User: The target is an archaeal DUF4258 domain-containing protein: MEIVESFHWQKKKKYRKNIEEYMIEHAIINSEHKKDLHHKNAVNATAKIPQTGKTLKVVFRKIGEQKIKLITAFYID
The starting antibody Fv, heavy and light variable domains, is: VH: EVQLQQSGAELVRPGASVKLSCTASGFTLNGLYMHWVKQRPEQGLEWIGRIDLFYDFIEYDPSFQGKATITADTSSNTAYLELSSLTSEDTAVYYCTRMMYFDDIYKVYWGQGTSVTVSS VL: DIQMTQSPASLSASVGETVTITCRASGNVYFFLAWYQQKQGKSPQLLVYNAFFLADGVPSRFSGSGSGTQYSLKINSLQPEDFGSYYCQHYNPSGPVTFGGGTKLEVK

Structure prediction before any mutation:
């Protein structure tokens, strides 16, 4: 699966160094998708990350076969 | 509540093919997301593969490449497992299972299993 | 791909005893590891996820531990309903999901 980073995420990830790519992939692949209420045509996925003890939310869009655009990721707790 | 209902038991001859089904009730925005697991009599669990139609994505354990074919139909919310060129080693119970986080809680739902018996 | 080596393959114990089952992964699974219980003739049931967290409805006598490549399931004060088979499973997204070979827990 290919992940394309949004400009928004490229800016935000500089301040969110405790969010690693494998955590984002874990949430995307292993979590239920919900319609995102704040981003048009987007879904979110939420997973507990044992390494941090926190719950990660990832917001993304499907943009092609096996291809997504990562809009943002952040811990909700 | 998520429930997984599997098709009935199969008695088949060596060399034939069989297609098993698993219908999900309850709902998800992931499209159809399903794993398949094999368990031979008195043996452990073997992961066969998964399908995730949100990503147009199918993955197989290497030992099931060429043996198993996973497909799905989102209109009926049904996943399928086709087994080809059946041998006695394919005699097993086959489970569909949905393994995922619902928010911060990981939940796993299993179908009841479909028994496949390959006999001459 | 990551392989799971589970031990022991079988274990006999009495009600009230404490037992430990272990899994070793051939690579880092980042705590993305689950434990399942399977009773004869039934589908498996989730006991523990993310190495440490009890699934809903699982009694507190079950606990998971581990880090890196080595993980354990401990069952304190065995009850009659605890006899059956146990499996570890990783779900690190870098490759196929794999199960351990299983542990059959039998009454002594």
């Amino acid at each position: 699966m290919e992940i394309v980073e949004s400009f928004h995420w490229q800016k935000k990830k500089k301040y969110r160094k405790n969010i690693e790519e494998y955590m984002i992939e874990h949430a995307i692949i292993n979590s239920e998708h919900k319609k995102d209420l704040h981003h048009k045509n987007a879904v979110n996925a939420t997973a507990k990350i044992p390494q941090t003890g926190k719950t990660l939310k990832v917001v993304f869009r499907k943009i092609g076969e096996q291809k997504i655009k990562l809009i943002t990721a952040f811990y909700i707790d | 509540e998520v429930q997984l209902q599997q098709s009935g038991a199969e008695l088949v001859r060596p060399g034939a093919s069989v297609k098993l089904s698993c219908t999900a009730s309850g709902f998800t925005l992931n499209g159809l997301y399903m794993h398949w697991v094999k368990q031979r009599p008195e043996q452990g669990l073997e992961w066969i593969g998964r399908i995730d139609l949100f990503y147009d994505f199918i993955e197989y354990d290497p030992s099931f490449q060429g043996k198993a074919t996973i497909t799905a139909d989102t209109s009926s919310n049904t996943a399928y497992l086709e087994l080809s060129s059946l041998t006695s080693e394919d005699t097993a119970v086959y489970y569909c299972t949905r393994m995922m986080y619902f928010d911060d809680i990981y939940k796993v739902y299993w179908g009841q299993g479909t028994s496949v018996t390959v006999s001459s | 791909d990551i392989q799971m080596t589970q031990s022991p393959a079988s274990l006999s114990a009495s009600v009230g005893e404490t037992v430990t089952i272990t899994c070793r992964a051939s690579g880092n699974v980042y705590f993305f590891l689950a434990w399942y219980q399977q009773k004869q003739g039934k589908s498996p049931q989730l006991l523990v996820y993310n190495a440490f967290f009890l699934a809903d409805g699982v009694p507190s006598r079950f606990s998971g531990s581990g880090s890196g490549t080595q993980y354990s399931l401990k069952i304190n004060s065995l009850q009659p309903e605890d006899f059956g088979s146990y499996y570890c499973q990783h779900y690190n997204p870098s490759g196929p999901v794999t199960f351990g070979g299983g542990t059959k827990l039998e009454v002594k």
Where do they meet?

Model: Numbering runs sequentially along each chain. The heavy loops cover target I28 to K35 and reach strand residues such as F60 and K62. The light loops meet helical Y22 and H26, plus K48 to Q51. All structures and outcomes here are computed, with no experimental check. Each candidate is compared with the template, the best design so far.

User: Does heavy D103N with light F31W make a weaker or stronger partner?

Model: Far weaker, the prediction says. In the template, D103 in CDR-H3 forms a salt bridge with target K34, and F31 in CDR-L1 rests against target P50 and Q51. The candidate has no reliable pose, so neither mutation can be singled out.

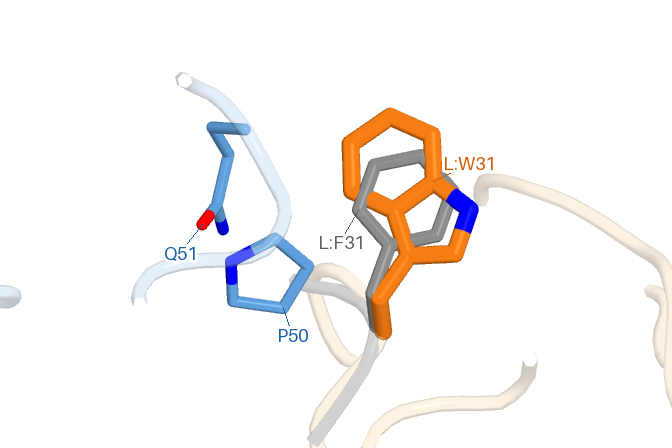
Light F31W laid onto the template's pose near target P50 and Q51, with the old side chain gray, the new orange and the target blue. Here and below, any dashes link polar atoms that lie close in one sampled model; the description keeps to bonds found in a majority of the models.

User: Are heavy F54H and light F31Y predicted to strengthen or weaken binding?

Model: To weaken it greatly, leaving the pose uncertain. F54 in CDR-H2 lies against target H33, V43, F60 and K62. Polar histidine may suit that largely hydrophobic patch poorly, though F31Y could contribute.

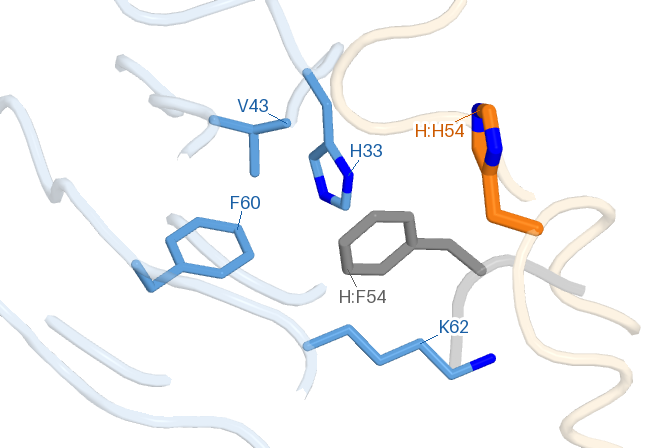
Heavy F54H laid onto the template's pose near target H33, V43, F60 and K62.

User: Suppose we swap in light F31Y and N50V. Is that an upgrade?

Model: No, a predicted downgrade. Tyrosine keeps the contacts with target P50 and Q51. Valine in CDR-L2 still touches P50 but cannot make asparagine's hydrogen bond to the target K48 backbone, a plausible cost.

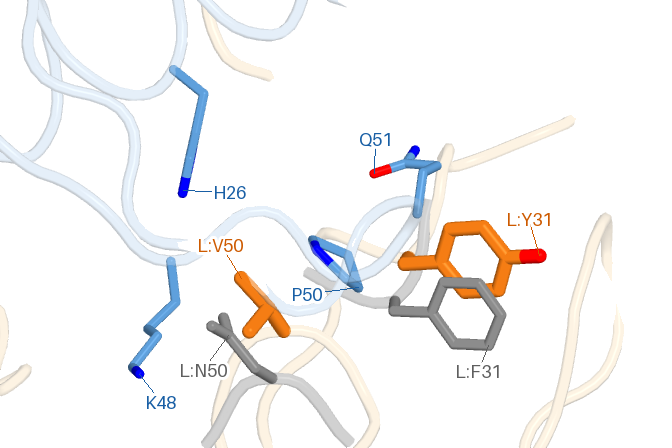
Light N50V and F31Y with target H26, K48, P50 and Q51.

User: Heavy D103G with light Y30K: good idea or bad for binding?

Model: Good idea: predicted affinity rises, and this becomes the template. Glycine trades the salt bridge to target K34 for a backbone hydrogen bond to target T46, perhaps helped by its flexibility. Lysine in CDR-L1 keeps tyrosine's packing on target Y22 and backbone bond to Q51. Either mutation could drive the gain.

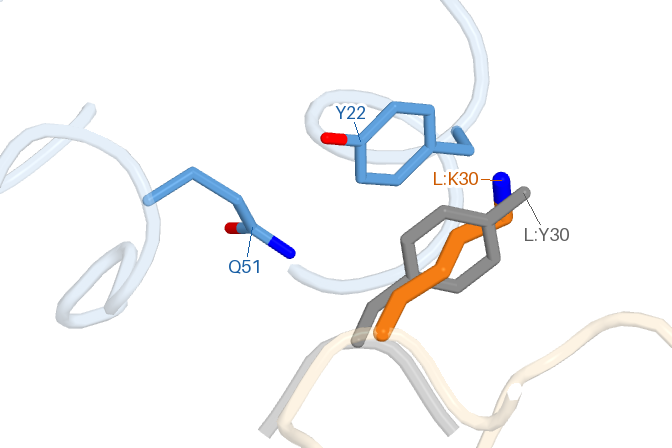
Light Y30K with target Y22 and Q51.

User: Would it bind better or worse after heavy T28F and Y106R?

Model: Much worse, by prediction, with no dependable pose. T28 in CDR-H1 touches target E32, while Y106 in CDR-H3 only grazes target N30. Added bulk or charge might disturb the loops, but these light contacts don't explain the drop.

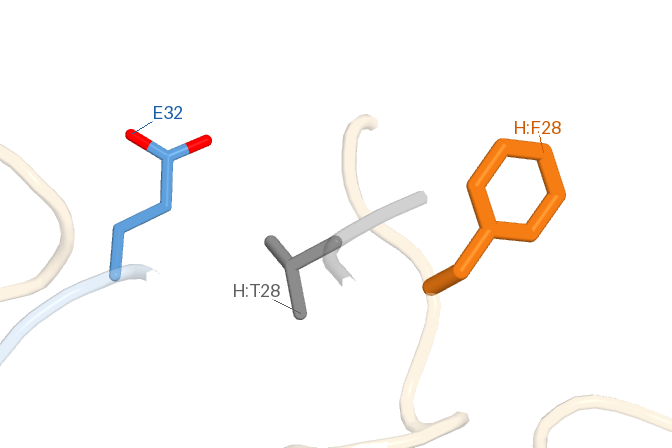
Heavy T28F laid onto the template's pose near target E32.

User: How would you describe the impact of heavy F57L and D104P?

Model: Strongly negative in the model, which finds no convincing pose. F57 in CDR-H2 normally contacts target Q66, and D104 in CDR-H3 contacts target T55. Proline restricts the backbone and may distort that loop.

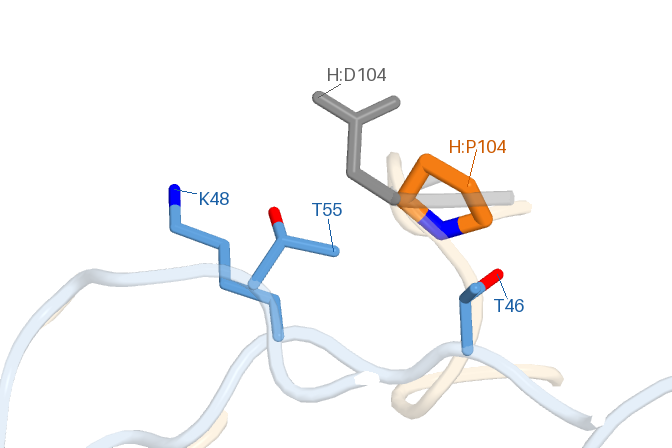
Heavy D104P with target T46, K48 and T55.

User: Is heavy L29V with light F32L a weaker or stronger partner?

Model: Weaker, according to the prediction. In CDR-H1, the shorter valine leaves target H33, K34 and K35 and touches E32 instead. In CDR-L1, leucine keeps target H26 but loses Y22 and P50, which the broad ring reaches. Heavy Y101 also loses its hydrogen bond to H26.

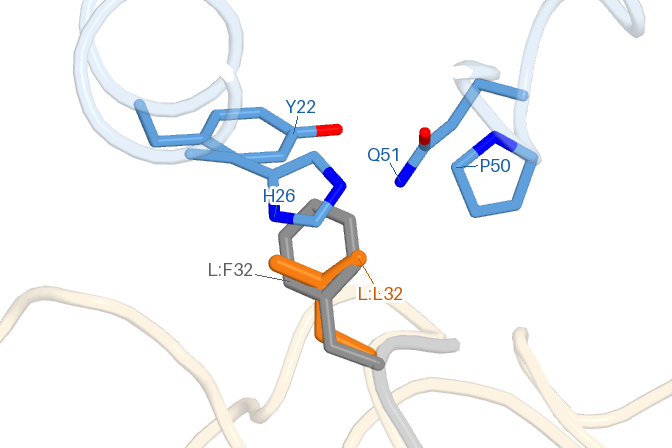
Light F32L with target Y22, H26, P50 and Q51.

User: Are heavy L29I and Y55L predicted to strengthen or weaken binding?

Model: Neither; predicted binding stays about the same, and the template stands. Isoleucine makes no lasting target contact. Leucine in CDR-H2 keeps target M1 and a backbone bond to Q66, but gives up tyrosine's contacts with I28, H33, F60 and I68. New contacts from heavy L32 and Y33 may compensate.

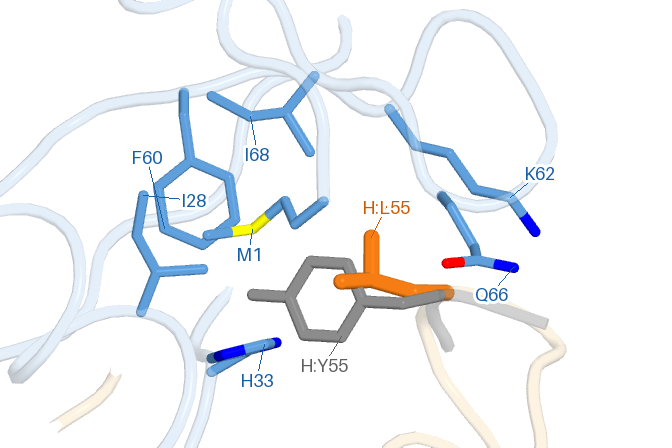
Heavy Y55L with target M1, I28, H33, F60, K62, Q66 and I68.

User: Would swapping in heavy M100N and light N50D be an upgrade?

Model: No, a large predicted downgrade. Methionine in CDR-H3 lies against target S31 and E32, which the shorter asparagine merely brushes. Aspartate keeps target P50 but loses the bond to the K48 backbone, probably because it cannot donate a hydrogen bond as asparagine can.

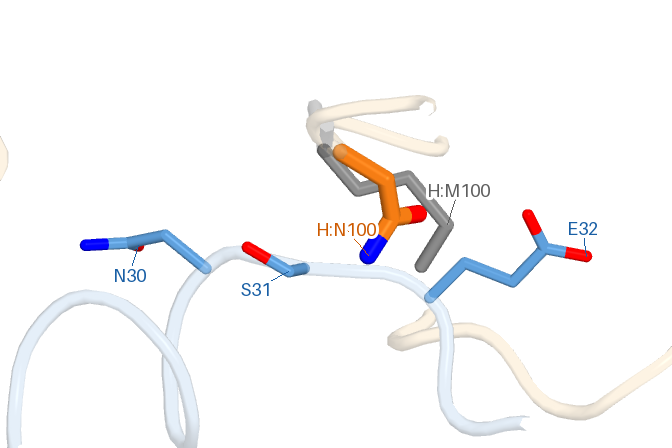
Heavy M100N with target N30, S31 and E32.

User: Heavy Y101H with D104S: good idea or bad?

Model: Neither, really. Predicted binding holds steady, so the template stays. In CDR-H3, histidine preserves tyrosine's hydrogen bonds to target H26 and the N30, E32 and K48 backbone, and still packs against S31, A47 and K48. Serine keeps target T55, suggesting that aspartate's charge is dispensable there.

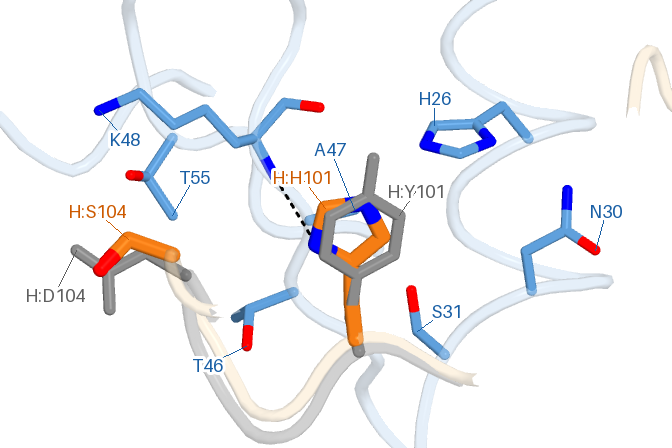
Heavy Y101H and D104S with target H26, N30, S31, T46, A47, K48 and T55.

User: Would it bind better or worse after heavy D56L and light N50I?

Model: Far worse, the model suggests, with no settled pose. D56 in CDR-H2 sits near the like-charged target E65 but forms a salt bridge with K62. Leucine cannot make that bridge, nor can isoleucine bond to target K48 as N50 does. Either loss could matter.

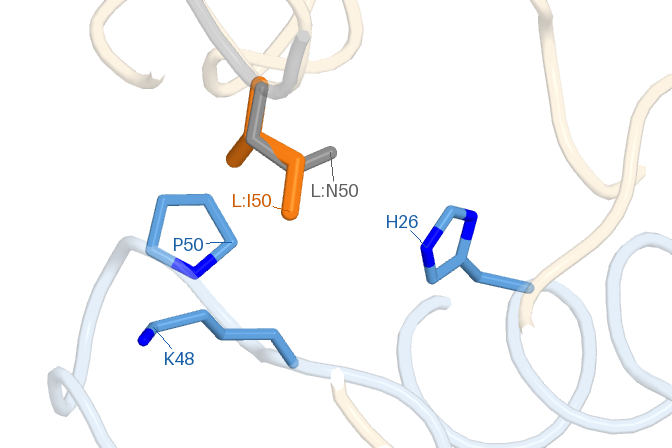
Light N50I with target H26, K48 and P50.

User: What is the impact of heavy N30A and D104P?

Model: Very negative, as predicted, and the pose is unresolved. Alanine lacks the amide with which heavy N30, in CDR-H1, hydrogen bonds to target S31 and H33. But proline again replaces the residue beside target T55, so alanine's own cost is unclear.

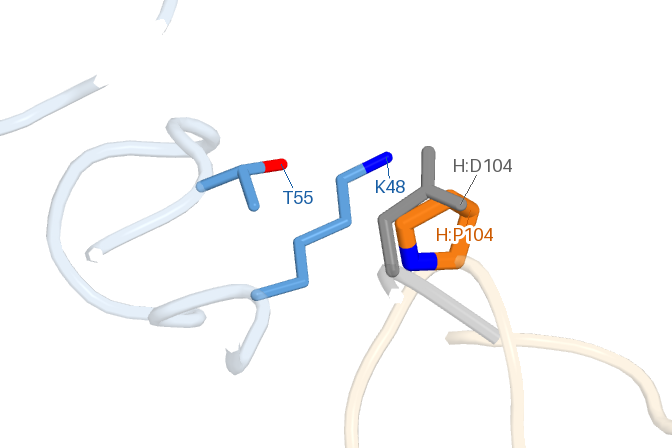
Heavy D104P with target K48 and T55.

User: Does heavy T28S with L53G make a weaker or stronger partner?

Model: Apparently neither; predicted binding is similar, and the template stays. Serine touches target E32 as threonine does. Glycine in CDR-H2 loses only leucine's glancing contact with target K62, so both positions seem peripheral.

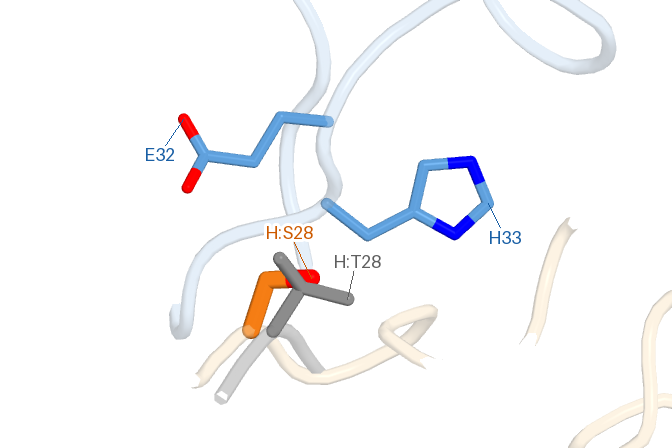
Heavy T28S with target E32 and H33.

User: Are heavy Y101V and light P93G predicted to strengthen or weaken binding?

Model: To weaken it sharply, with no trustworthy pose. Valine lacks the ring and the polar group that tyrosine and histidine both offer near target H26. Glycine removes proline's packing on target E25 and H26 and may loosen CDR-L3. The effects cannot be separated.

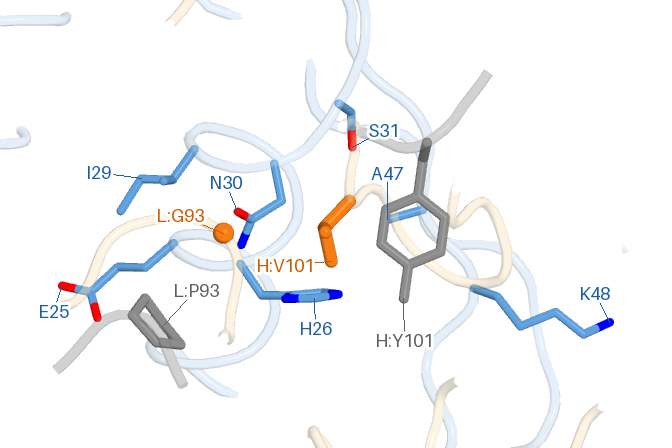
Heavy Y101V and light P93G laid onto the template's pose near target E25, H26, I29, N30, S31, A47 and K48.

User: Suppose we swap in heavy Y55L and F57L. Is that an upgrade?

Model: Yes, a predicted upgrade, and the new template. L55 loses tyrosine's hydrogen bonds but packs against target M1, I28 and H33. L57 leaves target Q66 and grazes I29, while heavy D56 gains packing and a hydrogen bond with Q66. Smaller neighbours may let D56 settle in. F57L's presence here also points to proline as the problem in their earlier pairing.

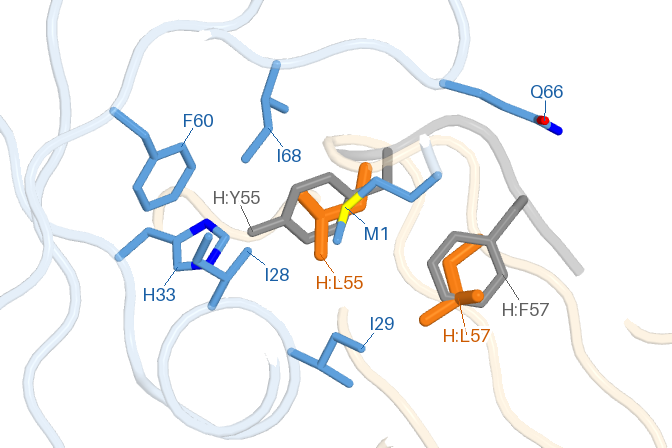
Heavy Y55L and F57L with target M1, I28, I29, H33, F60, Q66 and I68.

User: Heavy F54W with D104P: good idea or bad?

Model: Bad idea; predicted binding drops steeply. Tryptophan keeps phenylalanine's contacts and adds target F60. Proline loses target T55, while heavy N30 and D56 lose hydrogen bonds to target S31 and Q66, respectively. Every candidate with D104P fares very badly, making it the likelier cause.

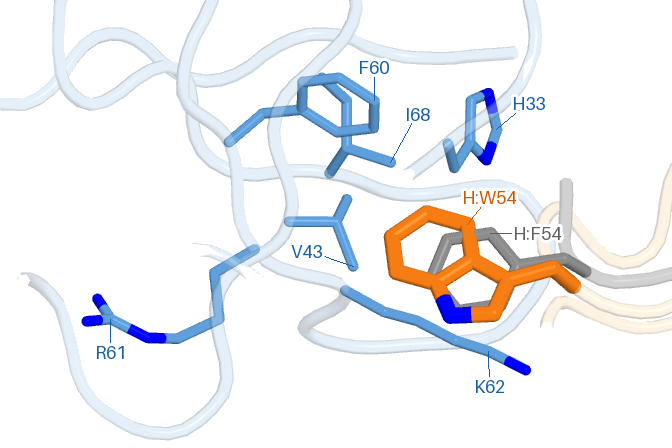
Heavy F54W with target H33, V43, F60, R61, K62 and I68.

User: Which design is best overall?

Model: The one carrying heavy Y55L, F57L and D103G with light Y30K, which has a confidently modelled interface and is predicted to bind far better than the start: VH: EVQLQQSGAELVRPGASVKLSCTASGFTLNGLYMHWVKQRPEQGLEWIGRIDLFLDLIEYDPSFQGKATITADTSSNTAYLELSSLTSEDTAVYYCTRMMYFGDIYKVYWGQGTSVTVSS VL: DIQMTQSPASLSASVGETVTITCRASGNVKFFLAWYQQKQGKSPQLLVYNAFFLADGVPSRFSGSGSGTQYSLKINSLQPEDFGSYYCQHYNPSGPVTFGGGTKLEVK

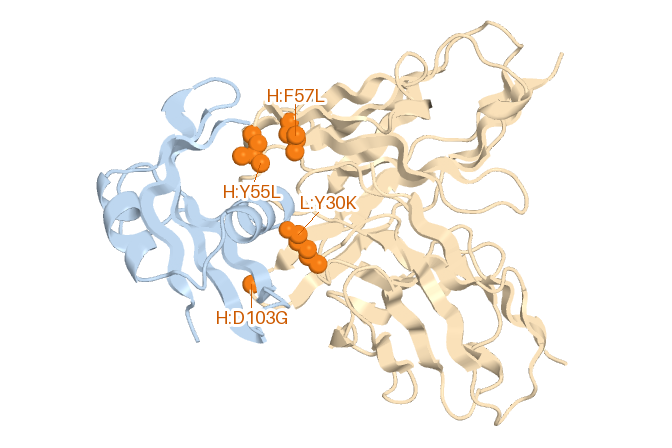
The final complex, with the target pale blue, the binder pale orange and side chains that differ from the start as orange spheres.

User: What does this target want from a binder?

Model: The predictions favor a polar ring, tyrosine or histidine, at heavy 101 beside target H26, with methionine at heavy 100 against S31 and E32. They favor asparagines at heavy 30 and light 50 for bonding to the target backbone, and heavy D56 opposite target K62. Phenylalanine suits heavy 54 on the V43 patch, and light 31 and 32 around P50.

Leucines at heavy 55 and 57 are favored together, as is heavy G103 with light K30. Heavy 28, 53 and 104 appear to tolerate small replacements. The predictions argue most consistently against proline at heavy 104 and against replacing light N50 with valine, isoleucine or aspartate. Since mutations come in pairs, each single-position preference remains an inference.